Researcher: The target is a DUF1476 domain-containing protein from Rhodobacterales: MTTFDDREAAYEAKFVHDAEMEFLAQASRNKHIAFWAAALLGMTAEEAVRYAKDIIRVDLEEGGEKAVLAKLMADLKGERTEERVRQLMGEFLVEARERASKGEIRSML

The starting binder is a nanobody, numbered sequentially along its chain: QLQLVESGGGLVQAGGSMRLSCAASRNIRIDIMGWHRQAPGKQRELVAKIEGTDASYADSVKGRFTISRDNTKNTVYLQMNSLKVEDTAVYYCAAKSAWNGGSYWGQGTQVTVSS

A model of the two together, with the target as the first chain:
Amino acid sequence: MTTFDDREAAYEAKFVHDAEMEFLAQASRNKHIAFWAAALLGMTAEEAVRYAKDIIRVDLEEGGEKAVLAKLMADLKGERTEERVRQLMGEFLVEARERASKGEIRSML
Amino acid sequence: QLQLVESGGGLVQAGGSMRLSCAASRNIRIDIMGWHRQAPGKQRELVAKIEGTDASYADSVKGRFTISRDNTKNTVYLQMNSLKVEDTAVYYCAAKSAWNGGSYWGQGTQVTVSS
């Protein structure tokens, strides 16, 4: 039988775990939307990796998801609508959250 | 890792129709999928590509060829209508991966258009 303290500790551990999983999921989403955009722009594999690193930098240094979206829209120059890009970012995040919950994401790019 | 396997090629009379299929070894919903072809003595050329529902075509096949995909079957199609002798080539399925940035190619399927 668990004590009240044991149940409280379990809830707190779950909150920390969930926050770490969300951070990993958001990093994975940024990587994959970057690879998607790089593919549309005809980048080589090496260029795509550099682009993904730049998208991650934008997320961390320039204003998070909003800054990432703005950079993608600028780089794509009308190749896709903002609505399409937002839709894909959301889909990548849903998939990333599922993979993170299964322990399938261990690090950023 | 992505494996691509083409099928549906063969011999067809000019003016006829043929559908090529490309089976992928995993979900391809977000990848850039395409068809290329290589005629004897020529360089490989892009024929059609699709991302999401957005498709584009080489000028030489516009109005005659249609690329499509069925994401539930992880399969890409190339419907070829009003075929011409100059469409004779080996047709290759290709993918540009949104997961790792890599390019993947099938082994090709022969299409021969006889007059």
């Amino acid at each position: 039988m668990t004590t009240f303290d044991d149940r409280e500790a379990a809830y707190e551990a779950k909150f920390v775990h969930d926050a770490e999983m969300e951070f990993l999921a958001q990093a994975s989403r940024n990587k994959h939307i970057a690879f998607w955009a790089a593919a549309l722009l005809g980048m080589t594999a090496e260029e795509a990796v550099r682009y993904a690193k730049d998208i991650i930098r934008v997320d961390l240094e320039e204003g998070g998801e909003k800054a990432v979206l703005a950079k993608l829209m600028a780089d794509l120059k009308g190749e896709r609508t903002e609505e399409r890009v937002r839709q894909l970012m959301g889909e990548f995040l849903v998939e990333a959250r599922e993979r993170a919950s299964k322990g399938e994401i261990r690090s950023m790019l | 890792q992505l494996q691509l396997v083409e099928s549906g090629g063969g011999l067809v009379q000019a003016g006829g129709s043929m559908r090529l299929s490309c089976a992928a070894s995993r979900n391809i919903r977000i990848d850039i999928m395409g068809w290329h072809r290589q005629a004897p003595g020529k360089q490989r050329e892009l024929v059609a590509k699709i991302e999401g529902t957005d498709a584009s075509y080489a000028d030489s096949v516009k109005g005659r060829f249609t690329i499509s995909r069925d994401n539930t079957k992880n399969t890409v199609y190339l419907q070829m209508n009003s075929l011409k002798v100059e469409d004779t080539a080996v047709y290759y399925c290709a993918a540009k991966s949104a997961w790792n940035g890599g390019s993947y190619w099938g082994q090709g399927t022969q299409v021969t258009v006889s007059s």

Modeller: All structures and outcomes here are computed, reflecting predicted interface quality without experimental support.

Researcher: Binder N100, in CDR3, only grazes target F35. With N100D, would the modelled binder hold on more firmly?

Modeller: Yes, more firmly in the prediction, so this candidate becomes the parent. D100 still only grazes F35, while binder A98 gains contact with target F92. The contacts don't explain why the negative charge is favored.

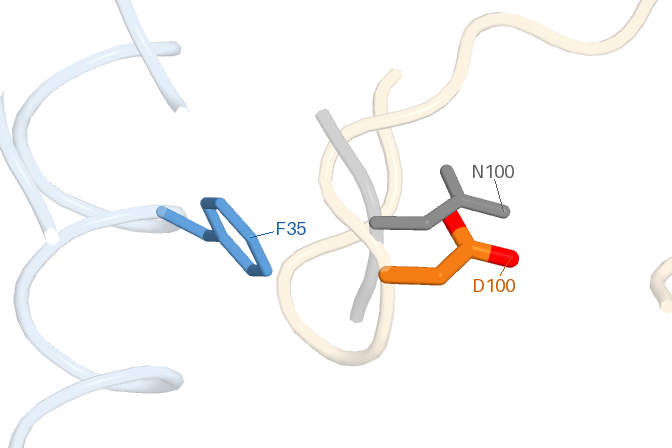
N100D beside target F35, with the old side chain gray, the new one orange and the target's residues blue. Each close-up shows one of several predicted models, with close polar atoms joined by dashes; the description keeps to bonds found in a majority of the models.

Researcher: Binder K96, in CDR3, rests against target A39 and hydrogen-bonds to the backbone of target M43. Is the predicted effect of K96L on affinity positive, negative or null?

Modeller: Strongly negative, so K96 stays. The candidate cannot be placed reliably on the target, leaving its contacts unknown. Perhaps the shorter, branched leucine fits poorly where a long, flexible chain lay.

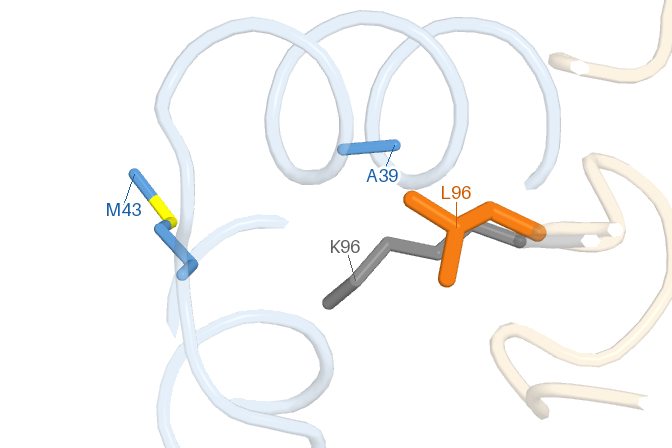
K96L with target A39 and M43.

Researcher: Binder W99, in CDR3, lies against target H32, F92 and E95, with a backbone hydrogen bond to H32. Does W99Y reduce predicted affinity?

Modeller: No, it seems steady, and the parent keeps W99. Tyrosine still touches H32 and E95 and adds a hydrogen bond to E95, but loses the F92 contact and the bond to H32. The gain and losses may roughly cancel.

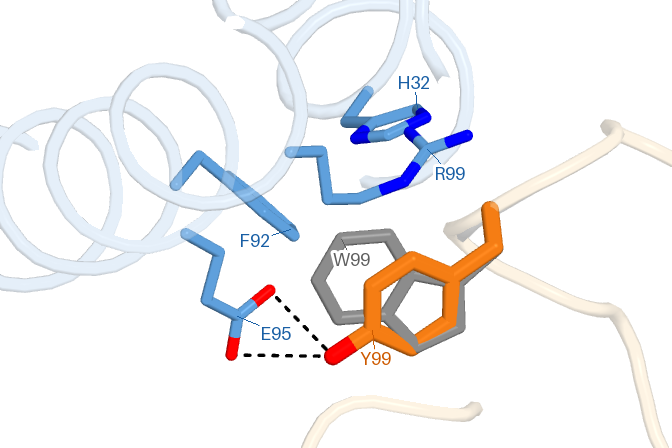
W99Y among target H32, F92, E95 and R99.

Researcher: Binder D100 has just that marginal contact with target F35. Up, down or flat: predicted binding after D100I?

Modeller: Far down, and D100 stays. No dependable bound structure emerges. With aspartate ahead of asparagine and isoleucine faring badly, the position may need a small polar residue, perhaps to support the loop's shape, despite the aromatic ring nearby.

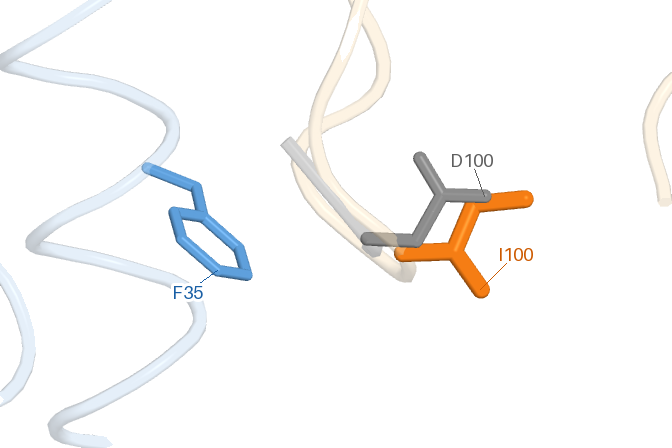
D100I next to target F35.

Researcher: Binder E51, in CDR2, forms salt bridges with target R80 and R84, hydrogen-bonds to W36, and sits against W36 and L40. Imagine the parent with only E51L changed. How would its computed affinity compare?

Modeller: Much lower, so E51 remains. The candidate's placement is uncertain, but leucine's side chain can form neither salt bridges nor hydrogen bonds, which probably accounts for the drop.

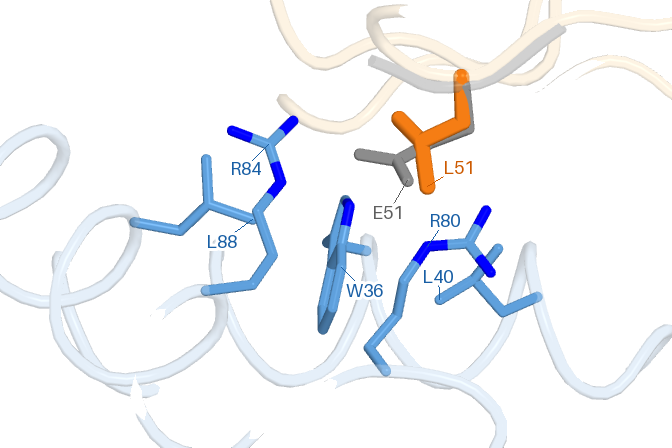
E51L laid onto the parent's pose, with target W36, L40, R80, R84 and L88.

Researcher: E51I replaces the same glutamate, the partner of those two target arginines and W36. Does it sacrifice predicted binding strength?

Modeller: Yes, a great deal, and the parent is unchanged. Again there is no trustworthy placement. Two differently branched hydrophobic residues both fare badly, suggesting that the missing carboxylate is the problem.

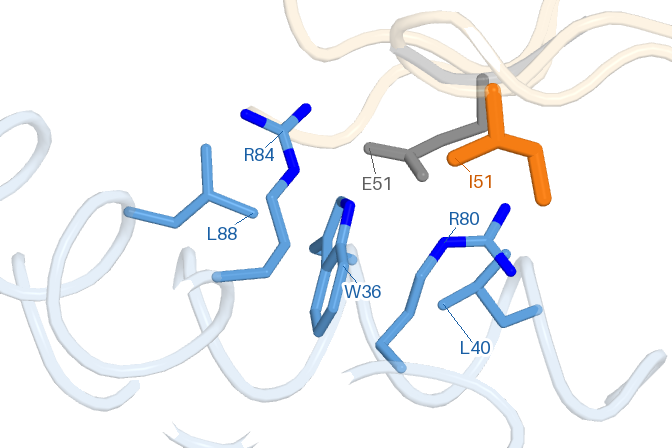
E51I overlaid on the parent's pose, with target W36, L40, R80, R84 and L88.

Researcher: Binder I30, in CDR1, nestles against target L88 and F92. Would I30Y be expected to grip the target more firmly?

Modeller: Yes, far more firmly, and it is carried forward. Y30 keeps both contacts and also touches and hydrogen-bonds to target E91, though binder A98 loses its contact with F92. Tyrosine likely suits this helix by offering a ring to the hydrophobic residues and a hydroxyl to the neighboring acid.

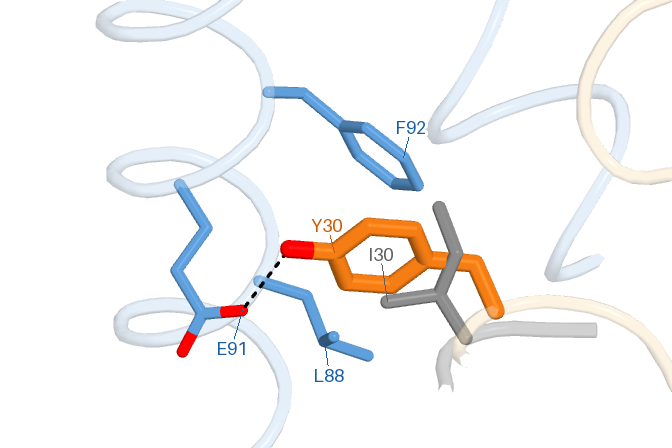
I30Y with target L88, E91 and F92.

Researcher: Binder A98, in CDR3, leans on target W36. Is the computed effect of A98S on affinity positive, negative or null?

Modeller: Essentially null, so A98 stays. Serine keeps the W36 contact and hydrogen-bonds to target H32. Elsewhere, binder R29 loses its salt bridge to target E91, Y30 its packing against E91, and W99 its contact with target F92. Those losses may offset the new bond.

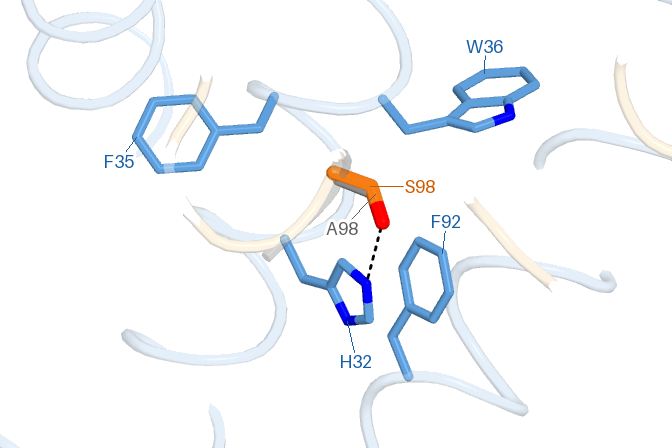
A98S among target H32, F35, W36 and F92.

Researcher: Binder I32, in CDR1, touches target A39. Does I32L reduce modelled affinity?

Modeller: No, it seems to increase, and L32 joins the parent. Leucine touches the same alanine, so the contacts don't explain the gain. Moving the branch farther from the backbone may allow an easier fit.

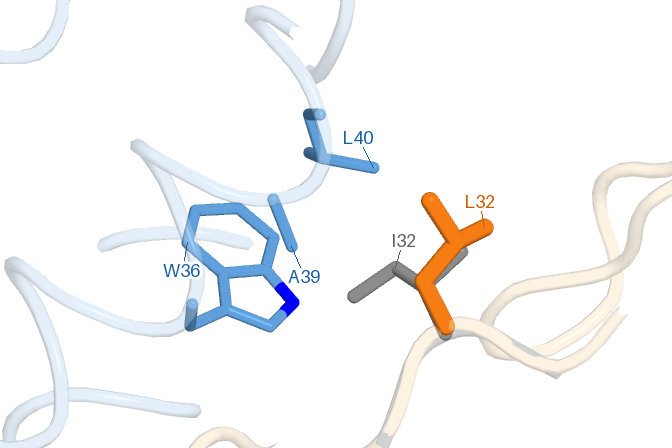
I32L near target W36, A39 and L40.

Researcher: Binder G52, in CDR2, scarcely reaches target R84. Is predicted binding up, down or flat after G52N?

Modeller: Flat, and glycine stays. Asparagine makes fuller contact with R84, so there appears to be room for a side chain, but this one brings no evident benefit.

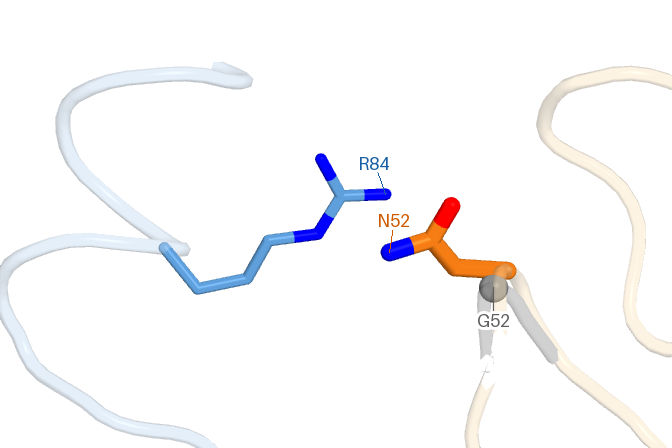
G52N beside target R84.

Researcher: Binder L32 rests on target A39. If a candidate differs from the parent only by L32F, how does its expected affinity compare?

Modeller: It is lower, so L32 is kept. Phenylalanine reaches target W36 and L40 as well as A39, while binder E51 loses its contact with L40. The larger ring may crowd that important glutamate, costing more than the added contacts give.

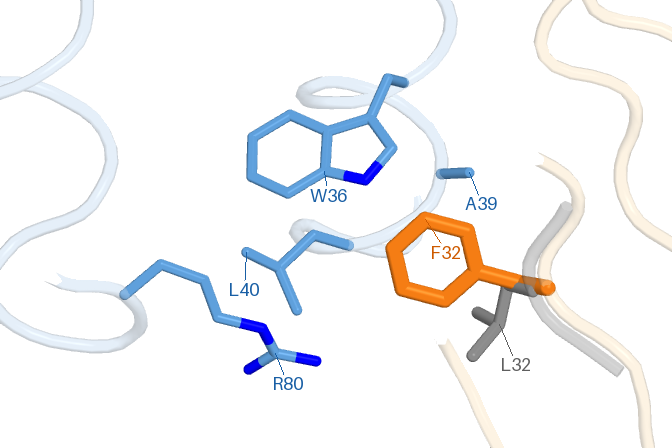
L32F with target W36, A39, L40 and R80.

Researcher: Binder E51 still pairs with target R80 and R84, bonds to W36 and touches L40. Does shortening it with E51D sacrifice predicted strength?

Modeller: No, strength is preserved in the prediction, though the parent retains E51. Aspartate keeps all those interactions and also presses against R80, while binder L32 gains contact with target L40. Alongside the leucine and isoleucine results, this suggests that the carboxylate matters more than the chain's length.

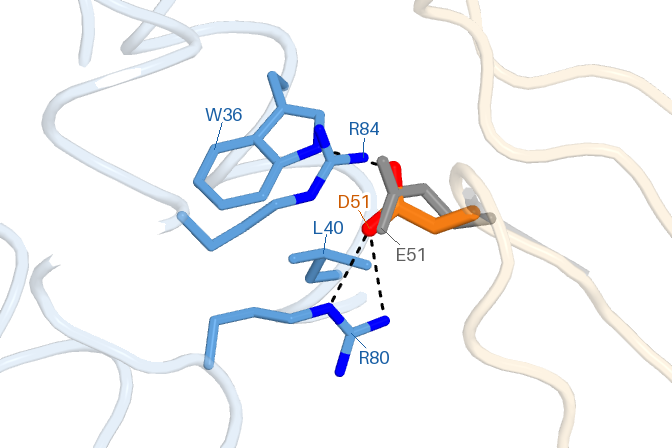
E51D among target W36, L40, R80 and R84.

Researcher: Binder R29, in CDR1, forms a salt bridge with target E91. Would R29N give a firmer predicted hold?

Modeller: No, about as firm as before, and R29 stays. Asparagine makes no consistent contact with the target. The bridge seems dispensable, perhaps because binder Y30 already offers E91 a polar partner.

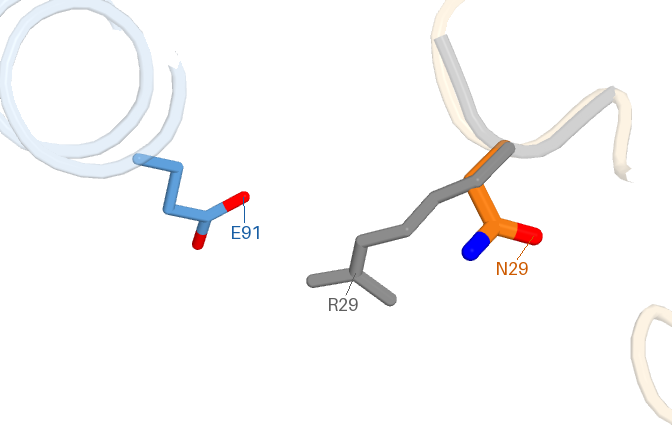
R29N with target E91.

Researcher: Binder K96 still meets target A39 and the backbone of M43. Is the modelled effect of K96M on affinity positive, negative or null?

Modeller: Null, so lysine remains. Methionine keeps the A39 contact without the hydrogen bond, suggesting that neither that bond nor the charge is essential. An unbranched, flexible chain may be what leucine lacked, although that mutation belongs to an earlier parent.

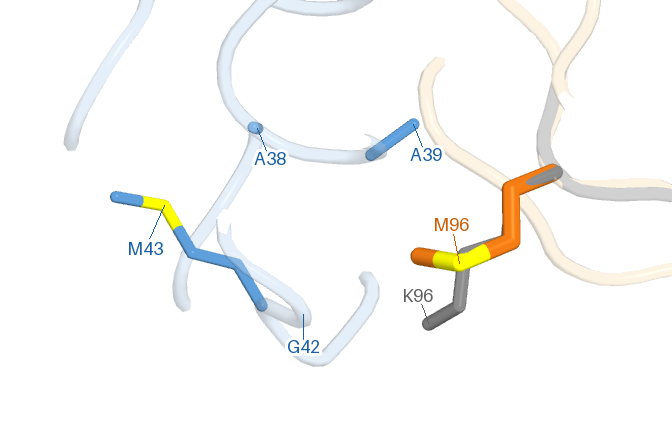
K96M near target A38, A39, G42 and M43.

Researcher: Binder G101, in CDR3, lightly brushes target F35, A45 and A48. Does G101L reduce computed affinity?

Modeller: Yes, it seems to decrease, and G101 is kept. Leucine settles against those same residues, so the contacts alone don't explain the loss. The loop may depend on glycine's small size or backbone freedom.

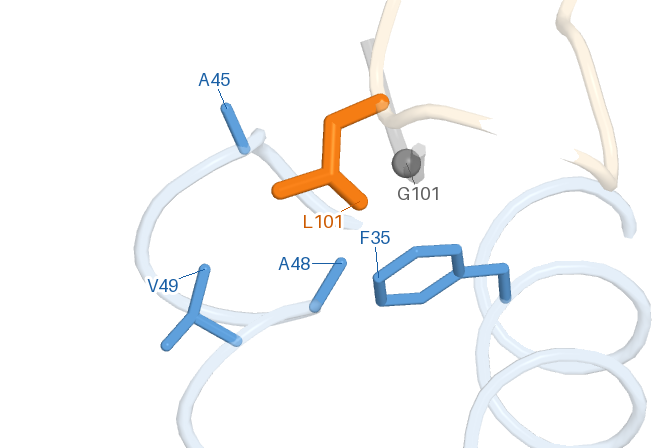
G101L with target F35, A45, A48 and V49.

Researcher: Binder D54, in CDR2, lies against target R80 and forms a salt bridge with it. After D54V, is expected binding up, down or flat?

Modeller: Flat, and D54 stays. Valine keeps the contact but cannot form the bridge. That may matter little because binder E51 already supplies R80 with an opposite charge.

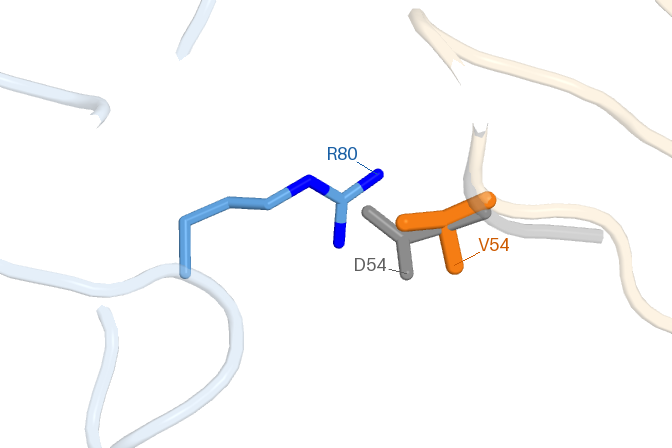
D54V beside target R80.

Researcher: Which candidate is best overall?

Modeller: The one carrying I30Y/I32L/N100D, which has a confidently predicted interface and ranks far above the start: QLQLVESGGGLVQAGGSMRLSCAASRNIRYDLMGWHRQAPGKQRELVAKIEGTDASYADSVKGRFTISRDNTKNTVYLQMNSLKVEDTAVYYCAAKSAWDGGSYWGQGTQVTVSS

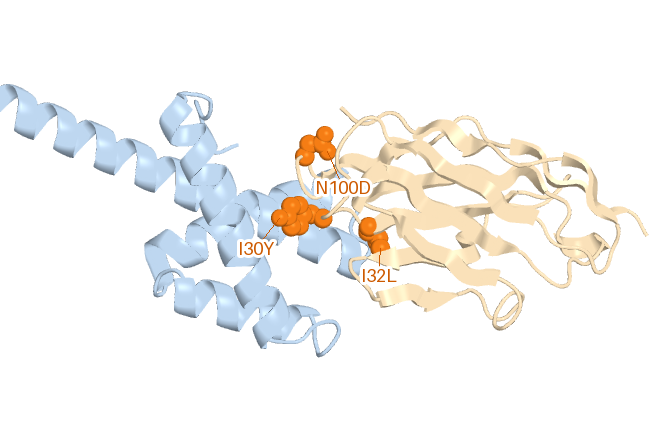
The whole final complex, with the target pale blue, the binder pale orange and the side chains of I30Y/I32L/N100D as orange spheres.

Researcher: What does this target want from a binder?

Modeller: The predictions favor an acid at binder position 51, either glutamate or aspartate, to engage target R80, R84 and W36. They favor tyrosine at 30, spanning target L88, E91 and F92, and leucine at 32 against target A39.

In the binder's CDR3, they favor aspartate at 100 and glycine at 101, although both hardly contact the target. Position 96 accepts the long, unbranched lysine or methionine. A small residue at 98, alanine or serine, meets target W36, and an aromatic at 99, tryptophan or tyrosine, meets target H32 and E95. The salt bridges from binder positions 29 and 54 each appear dispensable on their own, and 52 tolerates asparagine.

The predictions argue most strongly against leucine or isoleucine at 51, leucine at 96 and isoleucine at 100. They also disfavor phenylalanine at 32 and leucine at 101, where extra bulk touches more of the target yet lowers predicted affinity.